# Minibinder variants against a Bacteroidota DUF695 domain-containing protein

This site on a DUF695 domain-containing protein from Bacteroidota mixes aromatic and aliphatic side chains with charged groups and exposed loop backbone. A binder, here a 63-residue minibinder, has to cover the nonpolar surface while compensating the polar groups for the water it displaces. All structures and binding outcomes below are computer predictions, not measurements.

Target sequence: MSWDLYVQDWGDFDSLEQIPGDFEPKPIGNRSELIDKIEVAEPTVDFTNPSWGLLENEFFSIEFNMGDSELSDGFVMHVRGNELAIPCIGNILDSLNLKAADGSTPEFFDVVKSKKNMKKWIDYRNSILNK

Starting binder sequence: QSFFERPGFDVPRYFGLELYPDPESRRRYLEFLARLFRHFGERKGDEHNAALLRAVEAYMARQ

A model of the two together, with the target as the first chain:
């Protein structure tokens, strides 16, 4: 079970409710260029398979589903572990200059706000896994 | 499949639906999630999101 973040060109929308039902993401760039920017932000990431990146340490992991197309319209981060992932994700998004939608709350990712939201998600995960 | 491995998986709790006070806001959010999960699950082949889509659609069908 992962906390999921969806990177696309979310444009100037202020909230997820503003996104129209027929929304089609614009390209965000070449997959190779996105990978380069992720590697600059977090040099320990492993993109041996350019479709599936992995960043892993004793505190958290992030799997990057980049897709198979060189021209990318988005990717997803599957996050596991604790809230120490938040600054890492912030660095990645800053390097990309992109926004991410949070798959567990009606909000875009924000380094300050998402620390609180991820703690809520971790608490919920522990409550269902430990019971 | 770890996403569905617990009996009585709680869709409202997993997606934080308690953060929405009214049924219309909850439905709009679930519909947004379904579109998002379809994009990555069906169009881009992400099995995790395909499973999320099935869970959300099953929940909405029961409402």
């Amino acid at each position: 079970m992962s906390w999921d973040l969806y990177v696309q060109d979310w444009g100037d929308f202020d909230s997820l409710e503003q996104i129209p039902g027929d929304f089609e993401p614009k390209p965000i760039g070449n997959r190779s260029e996105l990978i380069d920017k992720i590697e600059v932000a977090e040099p320990t990431v492993d993109f041996t398979n350019p479709s599936w990146g992995l960043l892993e340490n004793e505190f958290f992991s992030i799997e990057f589903n980049m897709g198979d197309s060189e021209l990318s319209d988005g990717f997803v981060m599957h996050v596991r572990g604790n809230e120490l992932a938040i600054p890492c994700i912030g660095n990645i998004l800053d390097s990309l200059n992109l926004k991410a939608a949070d798959g567990s709350t009606p909000e875009f990712f924000d380094v300050v706000k998402s620390k609180k939201n991820m703690k809520k998600w971790i608490d919920y995960r522990n409550s269902i896994l430990n019971k | 499949q770890s996403f569905f491995e617990r009996p009585g998986f709680d869709v409202p709790r997993y997606f934080g639906l308690e953060l929405y006070p009214d049924p219309e806001s909850r439905r709009r959010y679930l519909e947004f999630l379904a579109r998002l999960f379809r994009h990555f699950g069906e169009r881009k082949g992400d099995e995790h999101n395909a499973a999320l889509l099935r869970a959300v659609e099953a929940y909405m069908a029961r409402q």

Each round makes one mutation in the running best, which is initially the starting binder.

Round 1. The mutation is glycine 16 to serine, in a binder loop where the glycine only grazes target Ser104. In the modelled complex, the variant binds more favorably than the starting binder, and it becomes the running best. Ser16 hydrogen-bonds to the backbone of target Ser104 and rests against target Thr105. This new hold on the loop probably outweighs the losses, which include binder Tyr29's contacts with the same threonine.

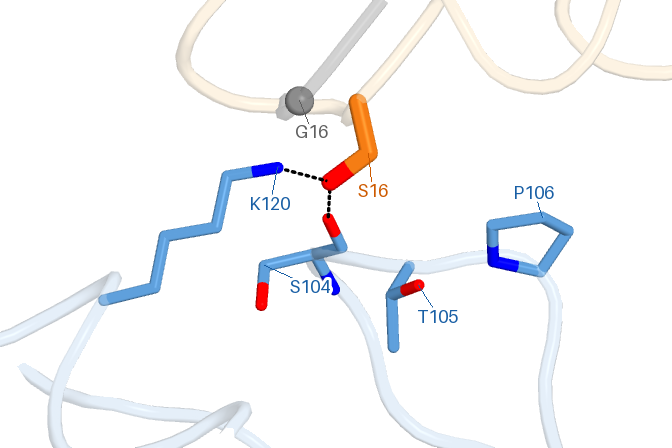
Glycine 16 to serine, with the old residue in gray, the new in orange, and target Ser104, Thr105, Pro106 and Lys120 in blue. Throughout, dashed lines are the polar contacts of just the one model drawn; only those that persist from model to model count as bonds in the text.

Round 2. Arginine 6 to lysine changes a binder loop residue that just reaches target Leu129. The mutant is predicted to bind the target about as well as before, so Arg6 stays. Lys6 finds no lasting partner, which suggests that neither cation contributes much here.

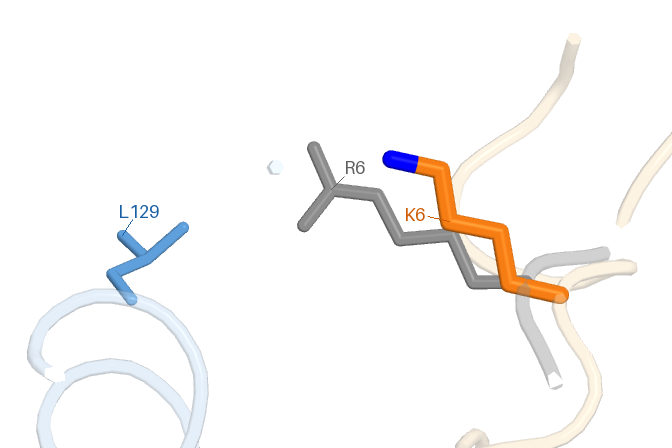
Arginine 6 to lysine, with target Leu129.

Round 3. Lysine 44 to glutamate reverses a charge in the binder's second helix, where the lysine forms a salt bridge with target Asp73. The expected effect is to leave the interaction essentially alone, and the running best is unchanged. Glu44 only brushes target Trp52, while binder Arg43 trades its salt bridge to target Glu24 for contacts with target Asn65 and Gly67. The lysine's ion pair may be worth little, or the rearrangement may compensate.

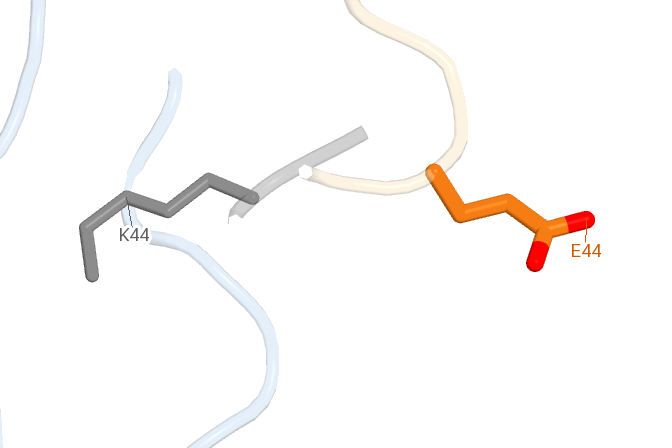
Lysine 44 to glutamate, with the old binder superimposed on the new pose and no target residue near enough to draw.

Round 4. Phenylalanine 40 to glutamate replaces a ring in the second helix that lies against target Tyr6, Gln8, Gly74, Phe75 and Val76. The mutation is predicted to strongly disfavor complex formation, and Phe40 is kept. The variant cannot be placed reliably on the target, so its contacts are unknown. A carboxylate would presumably fill this largely nonpolar patch poorly and be costly to strip of water.

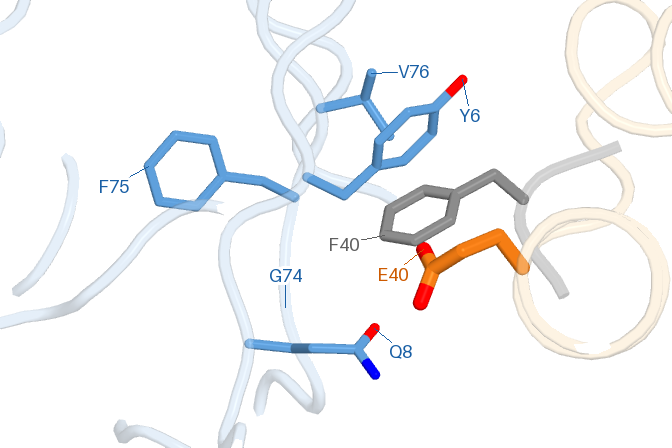
Phenylalanine 40 to glutamate, with target Tyr6, Gln8, Gly74, Phe75 and Val76.

Round 5. Lysine 44 to tyrosine again replaces the binder residue paired with target Asp73. In the computed complex, this variant binds far more favorably than the running best and takes its place. Tyr44 lies along target Asn65, Met66, Gly67 and Gly74. It hydrogen-bonds to target Asp73 and the backbone of target Gly74, while its own backbone bonds to target Asn65. Glycines leave the main chain accessible, which probably suits a flat ring with a polar tip.

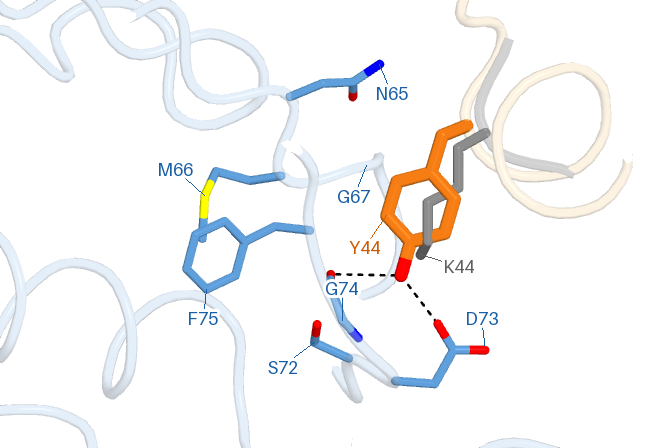
Lysine 44 to tyrosine, with target Asn65, Met66, Gly67, Ser72, Asp73, Gly74 and Phe75.

Round 6. Tyrosine 44 to serine keeps a hydroxyl but removes the ring spanning the target loops around Gly67 and Gly74. This makes predicted binding much worse, so Tyr44 stays. Ser44 has only glancing contact with target Trp52 and Asp68. A hydroxyl apparently achieves little here without the ring's reach and surface.

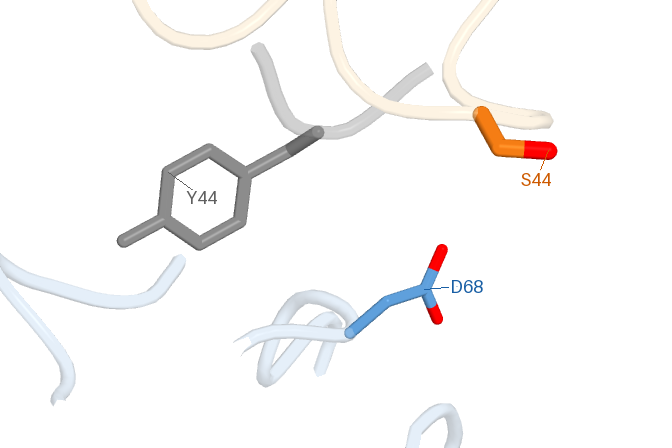
Tyrosine 44 to serine, with the old binder superimposed on the new pose and target Asp68 shown.

Round 7. Leucine 36 to phenylalanine enlarges a second-helix side chain nestled against target Tyr6 and Trp10. The main point is that the computed interaction weakens greatly, and Leu36 is retained. No dependable bound arrangement emerges, though a plausible reason is that a rigid ring does not fit the space the leucine occupies.

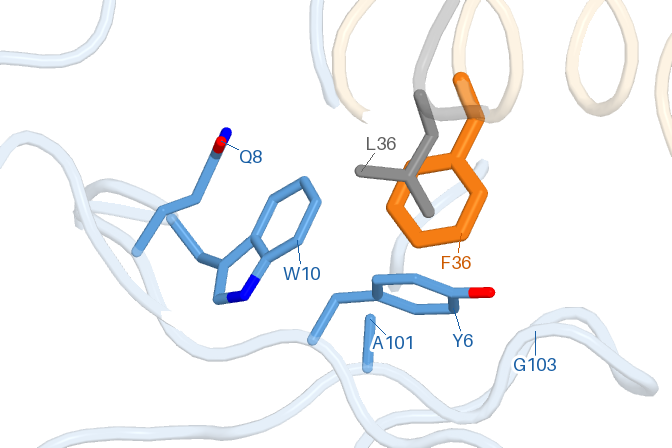
Leucine 36 to phenylalanine, with target Tyr6, Gln8, Trp10, Ala101 and Gly103.

Round 8. Phenylalanine 9 to methionine alters a binder loop residue that leans on target Tyr124. The change is expected to disfavor complex formation and is dropped. Met9 scarcely meets that tyrosine, and binder Tyr14 loses its hydrogen bond to target Trp121. A flexible chain seems a poor substitute for the phenyl ring's packing.

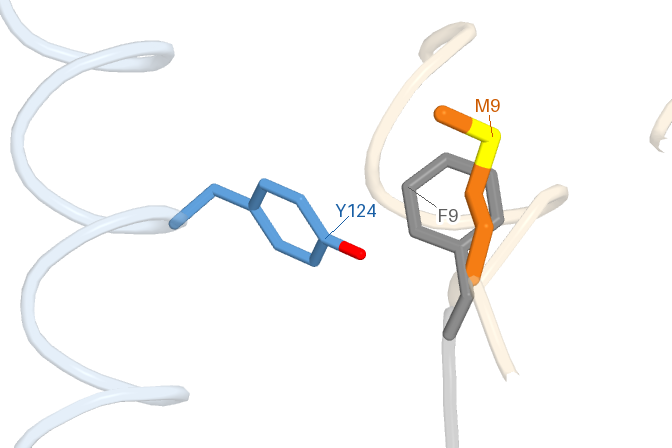
Phenylalanine 9 to methionine, with target Tyr124.

Round 9. Aspartate 10 to tryptophan changes the next loop residue, which contacts target Tyr124 and hydrogen-bonds to it through the binder backbone. Modelled with the target, the variant binds less favorably than the running best, so Asp10 remains. Trp10 makes no persistent target contact, and the bond from binder Tyr14 to target Trp121 disappears. The bulky indole may disturb a loop shape that aspartate supports.

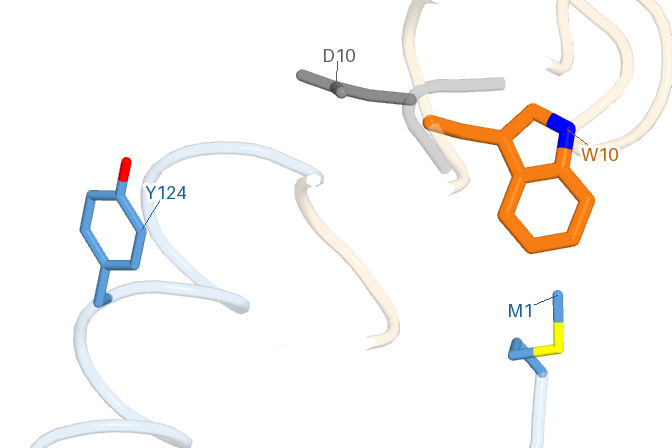
Aspartate 10 to tryptophan, with target Met1 and Tyr124.

Round 10. Phenylalanine 9 to tyrosine adds a hydroxyl to the binder ring resting on target Tyr124. The resulting design is predicted to bind the target worse, and Phe9 stays. Tyr9 hardly contacts that residue, binder Asp10 stops packing against it, and binder Tyr14 again loses its bond to target Trp121. Together with the methionine result, this suggests that the position needs phenylalanine's particular fit.

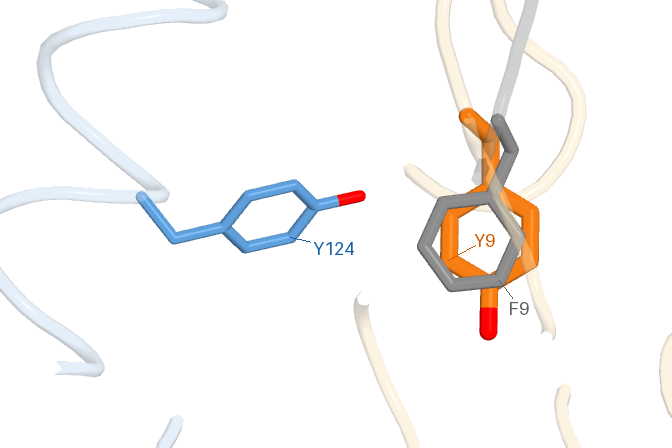
Phenylalanine 9 to tyrosine, with target Tyr124.

Round 11. Histidine 48 to glutamate falls in the binder's third helix, where the histidine hydrogen-bonds to target Ser2 and Asp4 and sits against target Asp4 and His78. The upshot is that the predicted interaction stays about the same, and His48 is kept. Glu48 retains the bond to target Ser2 and the contact with target His78, but brings its negative charge near target Asp4. The contacts do not explain why this carries no evident cost.

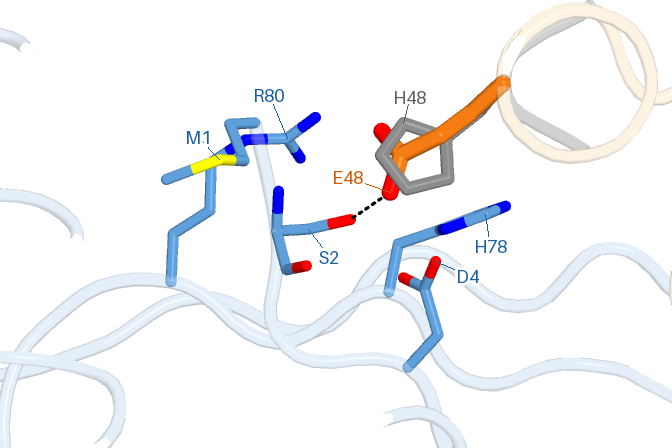
Histidine 48 to glutamate, with target Met1, Ser2, Asp4, His78 and Arg80.

Round 12. Aspartate 10 to tyrosine replaces the binder residue whose backbone bonds to target Tyr124. By the prediction, this disfavors complex formation, and it is not carried forward. Tyr10 settles against target Ile128 instead, while binder Tyr14 loses its packing with target Tyr124 and its bond to target Trp121. As with tryptophan, a large ring here appears to unsettle neighboring contacts.

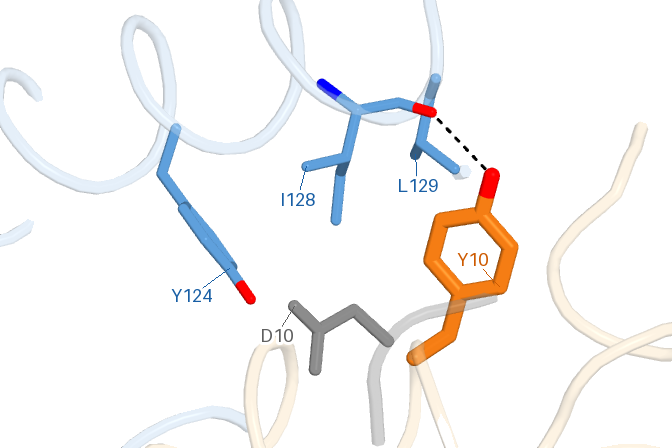
Aspartate 10 to tyrosine, with target Tyr124, Ile128 and Leu129.

Round 13. Phenylalanine 4 to tyrosine adds a hydroxyl to a binder loop ring that touches target Met1. In the modelled complex, the variant binds more favorably than the running best and replaces it. Tyr4 keeps that contact and adds a hydrogen bond to the backbone of target Ser2. Binder Tyr14 and His48 also gain packing against target Ser104 and Met1, respectively. The hydroxyl probably helps because it finds a partner without sacrificing the ring's contact.

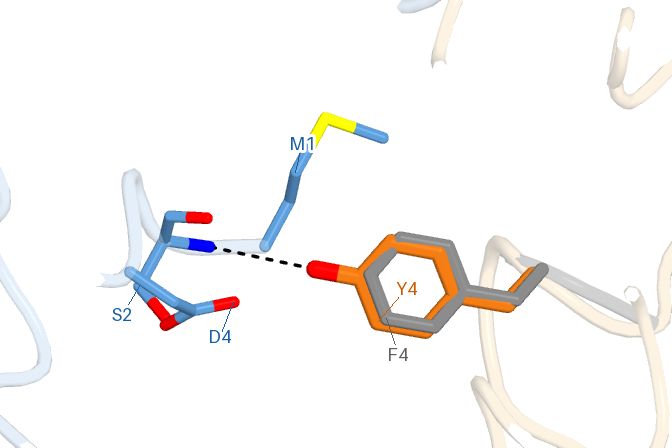
Phenylalanine 4 to tyrosine, with target Met1, Ser2 and Asp4.

Round 14. Leucine 36 to tyrosine changes the binder side chain seated on target Tyr6 and Trp10. The mutation makes computed binding far worse, so Leu36 stays. Tyr36 contacts target Gln8 and Trp10 but no longer target Tyr6, and binder Phe32 loses its hold on target Trp10. Both aromatic replacements at this position point to limited room.

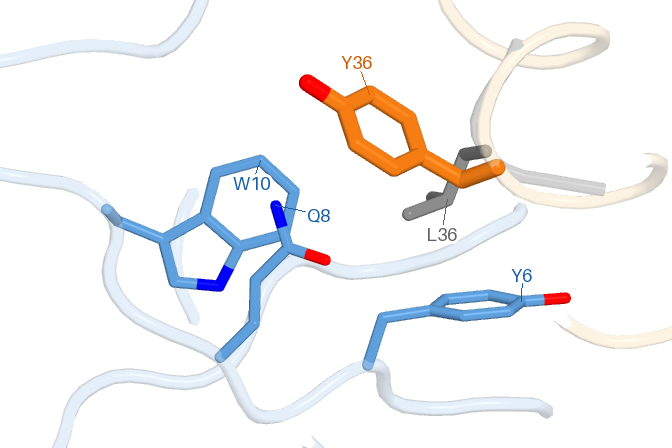
Leucine 36 to tyrosine, with target Tyr6, Gln8 and Trp10.

Round 15. Glutamate 18 to tryptophan replaces a binder loop residue that forms a salt bridge with target Lys120. Its predicted effect is to weaken the interaction, and Glu18 is retained. Trp18 only skims the lysine, so the ion pair is apparently given up with little packing in return.

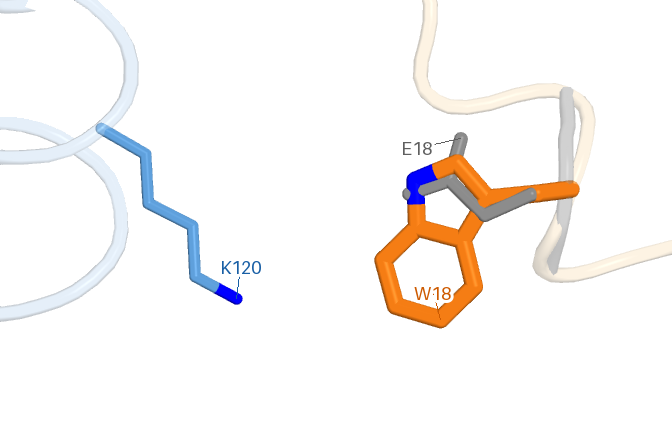
Glutamate 18 to tryptophan, with target Lys120.

Round 16. Tyrosine 14 to valine shortens a residue in the binder's first helix. The tyrosine touches target Met1, Ser104, Trp121 and Tyr124, and hydrogen-bonds to target Trp121 and the backbone of target Ser2. The mutation is expected to heavily disfavor complex formation, and Tyr14 stays. Val14 keeps only the packing against target Trp121 and Tyr124. Short and lacking a hydroxyl, it presumably cannot link that helix to the target's N-terminus.

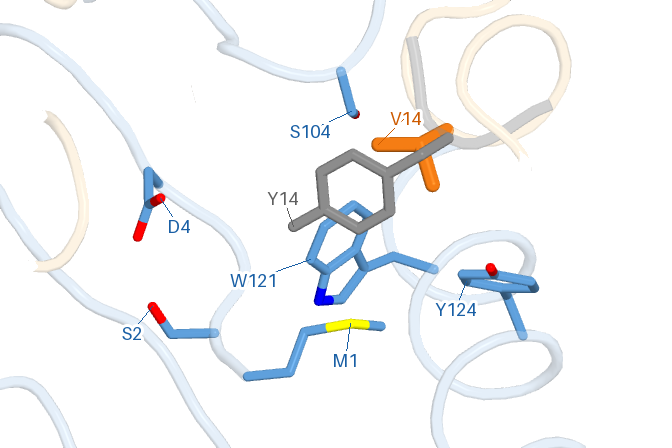
Tyrosine 14 to valine, with target Met1, Ser2, Asp4, Ser104, Trp121 and Tyr124.

The best design overall carries glycine 16 to serine, lysine 44 to tyrosine and phenylalanine 4 to tyrosine. It is predicted to bind far better than the starting binder, and its interface is modelled with confidence.

Final binder sequence: QSFYERPGFDVPRYFSLELYPDPESRRRYLEFLARLFRHFGERYGDEHNAALLRAVEAYMARQ

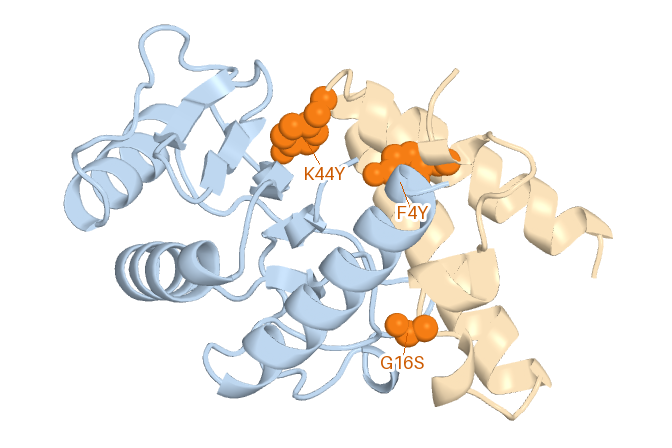
The whole final complex, with the target in pale blue, the binder in pale orange and the side chains that differ from the start as orange spheres.

For this target, the predictions favor an interface carried by binder positions 14, 36, 40 and 44. Tyrosine suits position 14, bridging the target's N-terminus and Trp121, and position 44, covering the target loops around Gly67 and Gly74. Beside target Tyr6, position 40 is best served by a nonpolar ring and position 36 by leucine. More modest predicted gains come from binder Tyr4 and Ser16, whose hydroxyls can reach target backbone. Binder Phe9 and Asp10 are preferred next to target Tyr124, as is Glu18 opposite target Lys120.

The predictions argue against small side chains at binder positions 14 and 44, a carboxylate at 40, aromatic rings at 10 and 36, tryptophan at 18, and methionine or tyrosine at 9. They are largely indifferent to lysine at 6 and glutamate at 48.